The starting design is a helical minibinder of 74 residues, modelled with its first two helices resting against the ferredoxin-type protein NapF from Rhodobacterales. Every structure and binding outcome here is computed, and none comes from an experiment.

Target sequence: MELTDDTRLQPSASANRRARNGAFRPPWSTEMRIRHACTSCADCIRSCPEAILVAGPAGTPVVDFSLGACTFCEACAAACDEDVFDLSEPPWQLKAVLQNTCLLHQGVTCRSCTDVCEISALRFDLHSGPVGQVKVDATRCNGCGACLSMCPVSAITLQTILPKEKAMA

Starting binder sequence: SPSPYERERARELERSLRRMRRLVRVLARRPGMSKEDILREMLEMLERKRERKGLSEREYRRMLREIERAVREL

Folding the sequences together gives this model.
Amino acid sequence: MELTDDTRLQPSASANRRARNGAFRPPWSTEMRIRHACTSCADCIRSCPEAILVAGPAGTPVVDFSLGACTFCEACAAACDEDVFDLSEPPWQLKAVLQNTCLLHQGVTCRSCTDVCEISALRFDLHSGPVGQVKVDATRCNGCGACLSMCPVSAITLQTILPKEKAMA
Amino acid sequence: SPSPYERERARELERSLRRMRRLVRVLARRPGMSKEDILREMLEMLERKRERKGLSEREYRRMLREIERAVREL
Repeated sequence: MELTDDTRLQPSASANRRARNGAFRPPWSTEMRIRHACTSCADCIRSCPEAILVAGPAGTPVVDFSLGACTFCEACAAACDEDVFDLSEPPWQLKAVLQNTCLLHQGVTCRSCTDVCEISALRFDLHSGPVGQVKVDATRCNGCGACLSMCPVSAITLQTILPKEKAMA
Repeated sequence: SPSPYERERARELERSLRRMRRLVRVLARRPGMSKEDILREMLEMLERKRERKGLSEREYRRMLREIERAVREL
């Protein structure tokens, strides 16, 4: 067994959170809607062109961002015959969050996540920290997950960041 | 006249047809998806739905025709 297999044997941070904290549900879905309406038919999983939806607990769908990013194409919602998806709402409130394990906090130059972020929600700020820092603009971030696999030390997570009225507790 | 049960089943069919038409168009936006690929995906999904939902032969054939039409019109 190669040591590199340890990272493949451990779920990604997002997958591990799904196991403990209710998981990342597909865009435009909620835990409540899935609990009430999902029949575990897997049509949304099969329809995802990016193949990032996988079977989670009880066969209900979860997102595995280690497999790729969401393009917000709506295929999952269109495949579902049940009241699981609501396209009138935002896809989710997921935002990228940078952890203190980032190489920049260790004094090592890195730009992998900022280079991949097509909407410039992650930006390199040369004037912060010893070798620069990544700044995350949560208002620009759409939670697509593209940056997660680019981080060599897995220092980026996706977290649900609710609007102020709902998140203030 | 149709029963309340029959009316609800007809409404469910119409909703399913709209979703199937939408899915065909969504898949067509993906680069690299041929009409044959889209049709294959949609027909496999229809077969699973027939088994799961207990579609009548008439409902199945109506959905099949709509899938074929939607793919043809791409």

On the binder's first helix, L23 and V26 cover a mostly nonpolar patch formed by target C73, A75, A78 and A79, while R19 pairs with target D81. R30, in the following loop, leans on target P49. From the second helix, M45 touches target A79, and R48, K49, R52 and K53 form salt bridges among the target's acidic D43, D81 and E82.

## Trial 1: Position 26

What does V26→I do in the binder's first helix? Predicted affinity is much higher, and the mutation is kept. Valine touches target C73 and A75, and isoleucine holds both while also reaching E74. Its extra carbon probably fills the space better without giving up a branched, nonpolar shape.

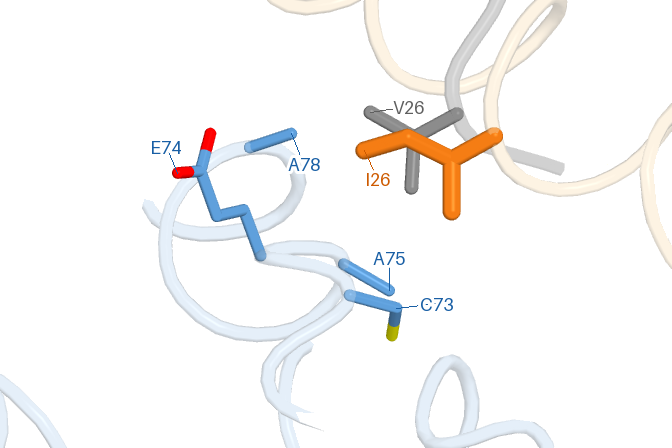
V26→I beside target C73, E74, A75 and A78, with the old side chain gray, the new one orange and target residues blue. Each close-up shows one of several predicted models, with close polar atoms joined by dashes; the text goes by what most predictions agree on, which may be fewer bonds.

## Trial 2: Along the first helix

How does E12→Q/S16→N/L23→F fare? It comes out far behind the best design so far in the prediction. Before the change, binder E12 and S16 lie near target D81, and L23 sits against the target's alanines. The variant has no reliable placement. Phenylalanine may be too bulky there, although its effect cannot be separated from the other two.

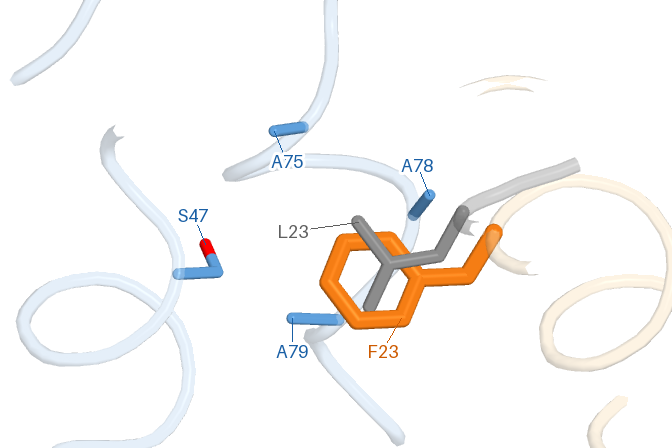
L23→F with target S47, A75, A78 and A79.

## Trial 3: Positions 23, 26 and 43

What follows from L23→Y/I26→R/L43→K? The result is a much poorer predicted binder, with no dependable bound arrangement. Binder L43 has no lasting contact to lose, but L23 and I26 cover the nonpolar patch. A large polar ring and a charged side chain plausibly suit that surface badly.

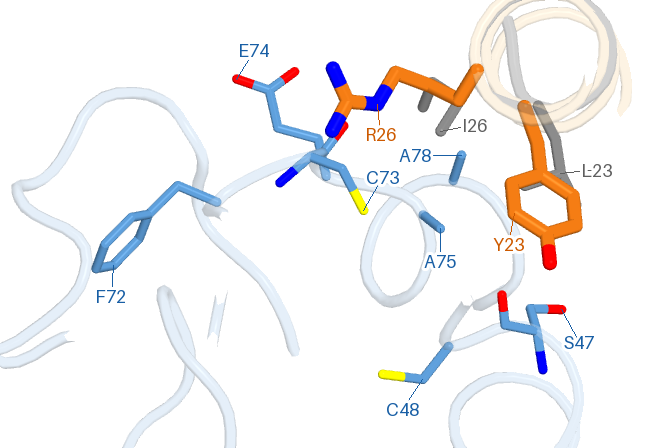
L23→Y/I26→R overlaid on the earlier pose, with target S47, C48, F72, C73, E74, A75 and A78.

## Trial 4: Arginine at 26

And I26→R by itself? It is computed to be strongly unfavorable. Isoleucine lies against target C73, E74 and A75, whereas the arginine variant cannot be placed with confidence. Target E74 might look like a partner for a positive charge, but compact nonpolar packing appears to matter more here.

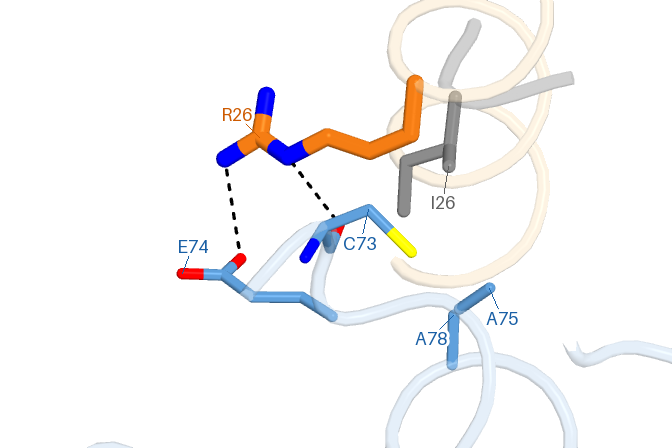
I26→R near target C73, E74, A75 and A78.

## Trial 5: Two helices and a loop

Where does L23→F/R30→M/K49→P leave the design? Predicted affinity is far lower, and the binding position becomes uncertain. The mutations replace the leucine on the alanine patch, the arginine on target P49, and the lysine that bridges target D43 and D81. Proline also tends to break helices, so several causes are possible.

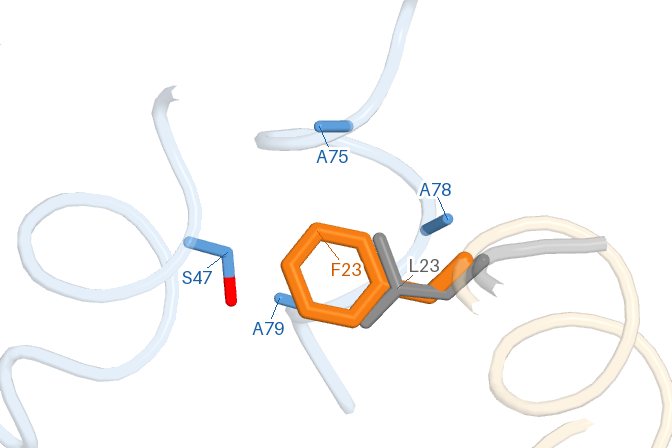
L23→F superimposed on the earlier pose, with target S47, A75, A78 and A79.

## Trial 6: The second and third helices

What is the effect of L43→R/E47→A/R65→E? The combination comes out ahead in the prediction and joins I26 in the best design so far. None of these binder positions touches the target consistently, before or after, so contacts do not explain the gain. No one mutation can be given the credit.

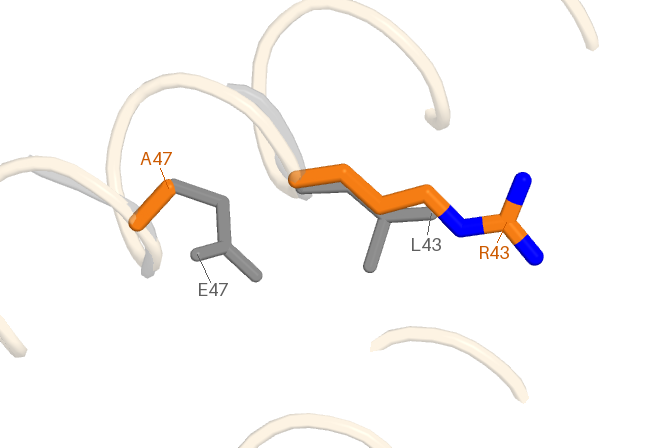
L43→R/E47→A, with no target residue near enough to draw.

## Trial 7: Lysine at 23

How does the binder respond to L23→K? The mutation is predicted to be very harmful. Leucine now contacts target S47 as well as A75, A78 and A79, but with lysine no convincing complex emerges. Burying a charge against alanines likely costs its surrounding water and returns little.

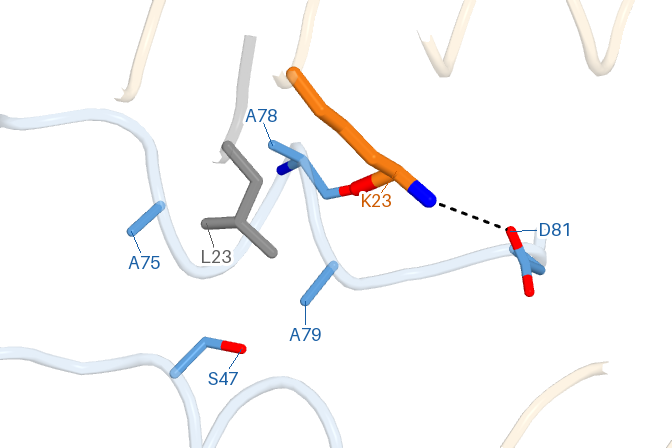
L23→K among target S47, A75, A78, A79 and D81.

## Trial 8: Three basic residues

What comes of R19→F/K49→I/R52→A? It makes a far poorer predicted binder, with no trustworthy placement. In the best design so far, R19 pairs with target D81, R52 with target D43, and K49 with both. R19 and K49 also donate hydrogen bonds to the target backbone. Nonpolar side chains can do neither job, which probably accounts for the combined loss.

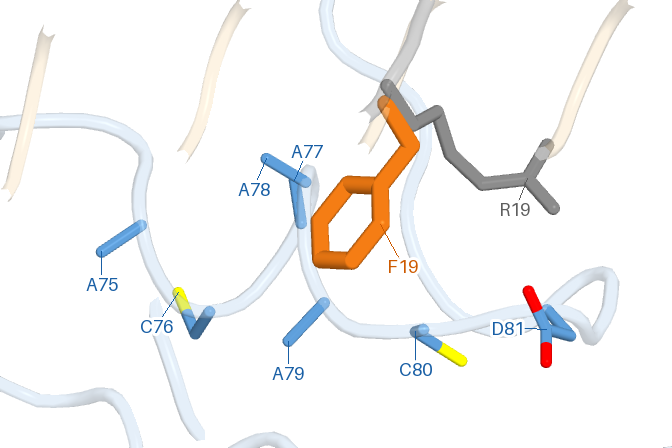
R19→F laid over the earlier pose, with target A75 through D81.

## Trial 9: Position 53

Which way does K53→R move the prediction? It is predicted to be harmless but no real help, so lysine stays. Both side chains touch target D81, and the salt bridge moves from target E82 to D81. Elsewhere, binder R52 gains a bridge to target D81 and M45 loses contact with target A79. These changes seem to roughly cancel.

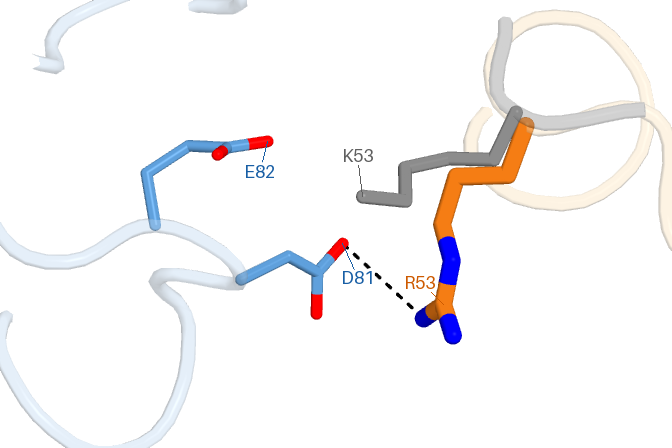
K53→R next to target D81 and E82.

## Trial 10: Charge at 18

What happens when R18→E reverses a charge on the first helix? It is computed to be favorable and is carried forward. Neither side chain holds a steady contact with the target. Nearby, however, binder S16 gains a hydrogen bond to target D81 and R19 settles against that same residue, while K53 loses its bridge to target E82. The benefit may therefore be indirect.

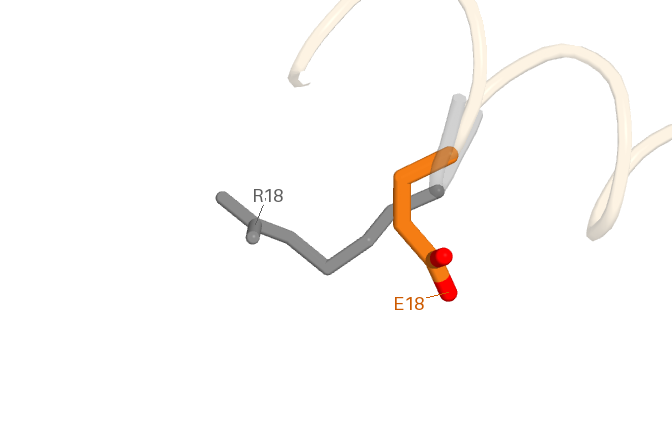
R18→E, with no target residue within drawing range.

## Trial 11: Charge at 22

What about R22→D, one helical turn along? Predicted affinity is much lower, and the variant finds no clear position. Binder R22 rests against target A78. Aspartate is probably too short to replace that contact, and it brings negative charge toward an acidic target surface.

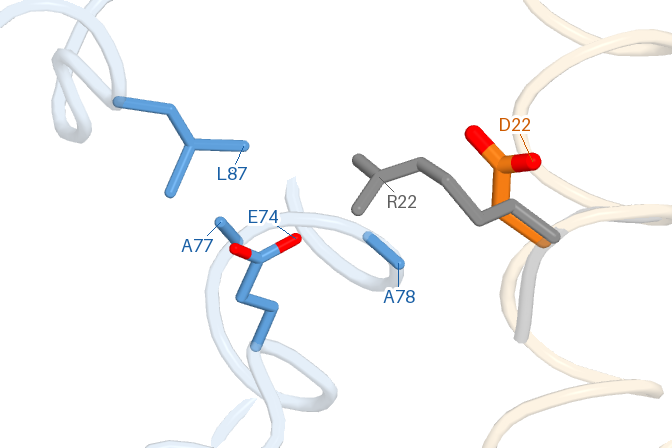
R22→D overlaid on the earlier pose, with target E74, A77, A78 and L87.

## Trial 12: The first helix and its loop

How does R19→Y/L27→K/R30→T compare? It falls far behind in the prediction, leaving no reliable contacts to inspect. Tyrosine cannot reproduce the salt bridge from R19 to target D81, and threonine may not reach the backbone of target P49, to which R30 now hydrogen-bonds. Binder L27 only grazes target S47 and P49, though a charge there could also contribute.

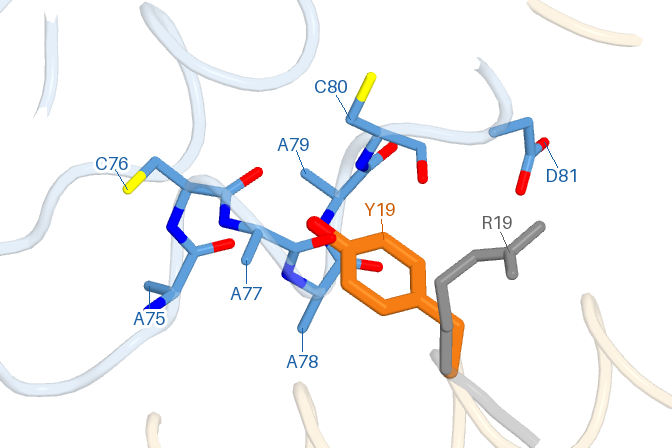
R19→Y placed on the earlier pose, with target A75 through D81.

## Trial 13: Along the second helix

What does E41→Q/K49→A/K53→R bring? The set is computed to be highly unfavorable, and its docking is uncertain. Binder E41 and K53 only brush the target, and K53→R alone is about neutral in trial 9. Suspicion thus falls on K49→A, which removes salt bridges to target D43 and D81 and a hydrogen bond to the backbone of target A79.

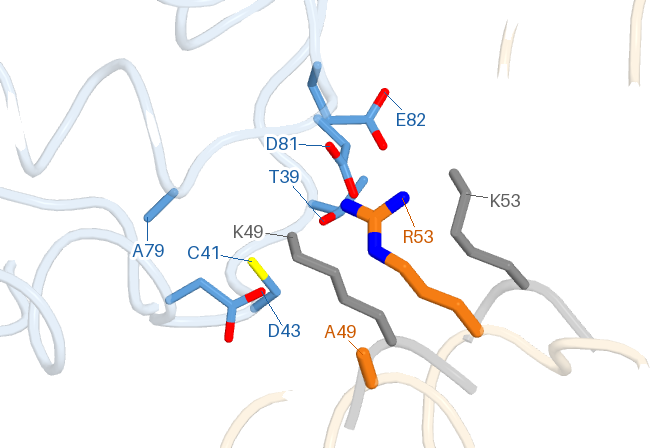
K49→A/K53→R superimposed on the earlier pose, with target T39, C41, D43, A79, D81 and E82.

## Trial 14: Tyrosine at 23

How does L23→Y do on its own? It gives a poorer predicted binder, so leucine stays. Tyrosine still touches target S47, A75 and A78 but loses A79, and binder R19 lets go of target C80 and D81. New links from R30 to the backbone of target S47 and from K53 to target E82 do not compensate. The larger ring may shift how the helix sits.

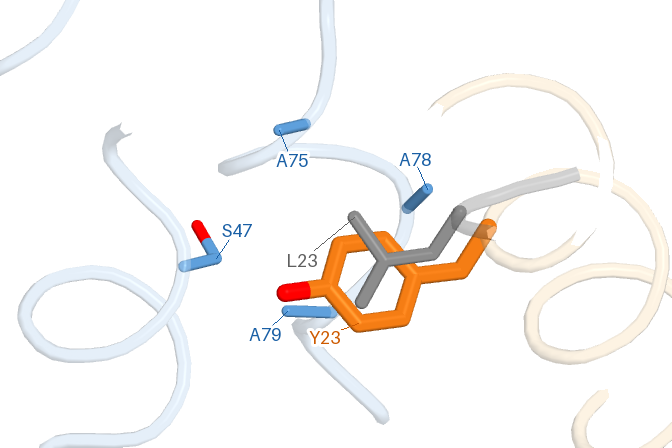
L23→Y against target S47, A75, A78 and A79.

## Trial 15: Positions 26, 49 and 53

What results from I26→M/K49→N/K53→R? It is predicted to be very harmful, with no well-defined complex. Methionine lacks the branched shape that isoleucine presents to target C73, E74 and A75. Asparagine is shorter than lysine and cannot form its salt bridges. Either could matter, while K53 has little contact to lose.

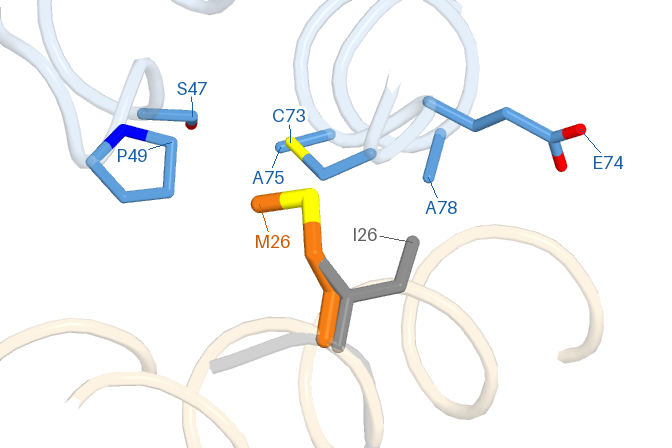
I26→M laid over the earlier pose, with target S47, P49, C73, E74, A75 and A78.

## The resulting design

The best design overall carries R18→E/V26→I/L43→R/E47→A/R65→E, and its predicted affinity is far higher than that of the start.

Final binder sequence: SPSPYERERARELERSLERMRRLVRILARRPGMSKEDILREMREMLARKRERKGLSEREYRRMLEEIERAVREL

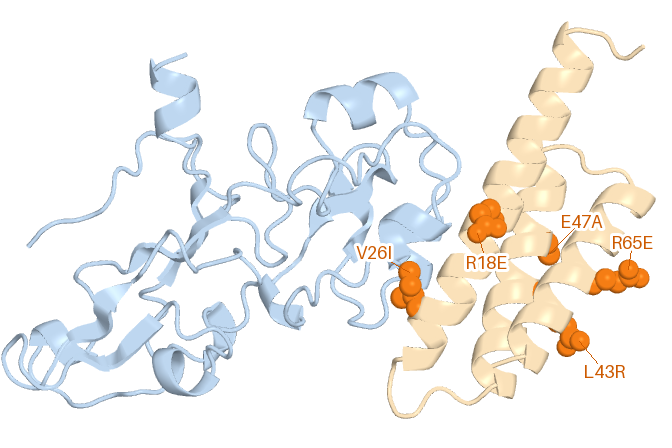
The final complex, with the target pale blue, the binder pale orange and side chains that differ from the start as orange spheres.

What does this target want from a binder? The predictions favor medium-sized, branched, nonpolar side chains over its alanine-rich patch: leucine at binder position 23, and isoleucine in preference to valine at 26. Beside that patch, they favor long, positively charged residues facing target D43 and D81, notably R19 and K49, supported by R48 and R52. That preference rests on modelled contacts and combined mutations. R22 on target A78 and R30 on target P49 extend the interface.

The predictions argue against a positive charge at 23 or 26, an aromatic ring at 23, aspartate at 22, and combinations that remove R19 or K49. They also favor some changes outside the interface, such as glutamate at 18, so the value of a charge depends on where it sits.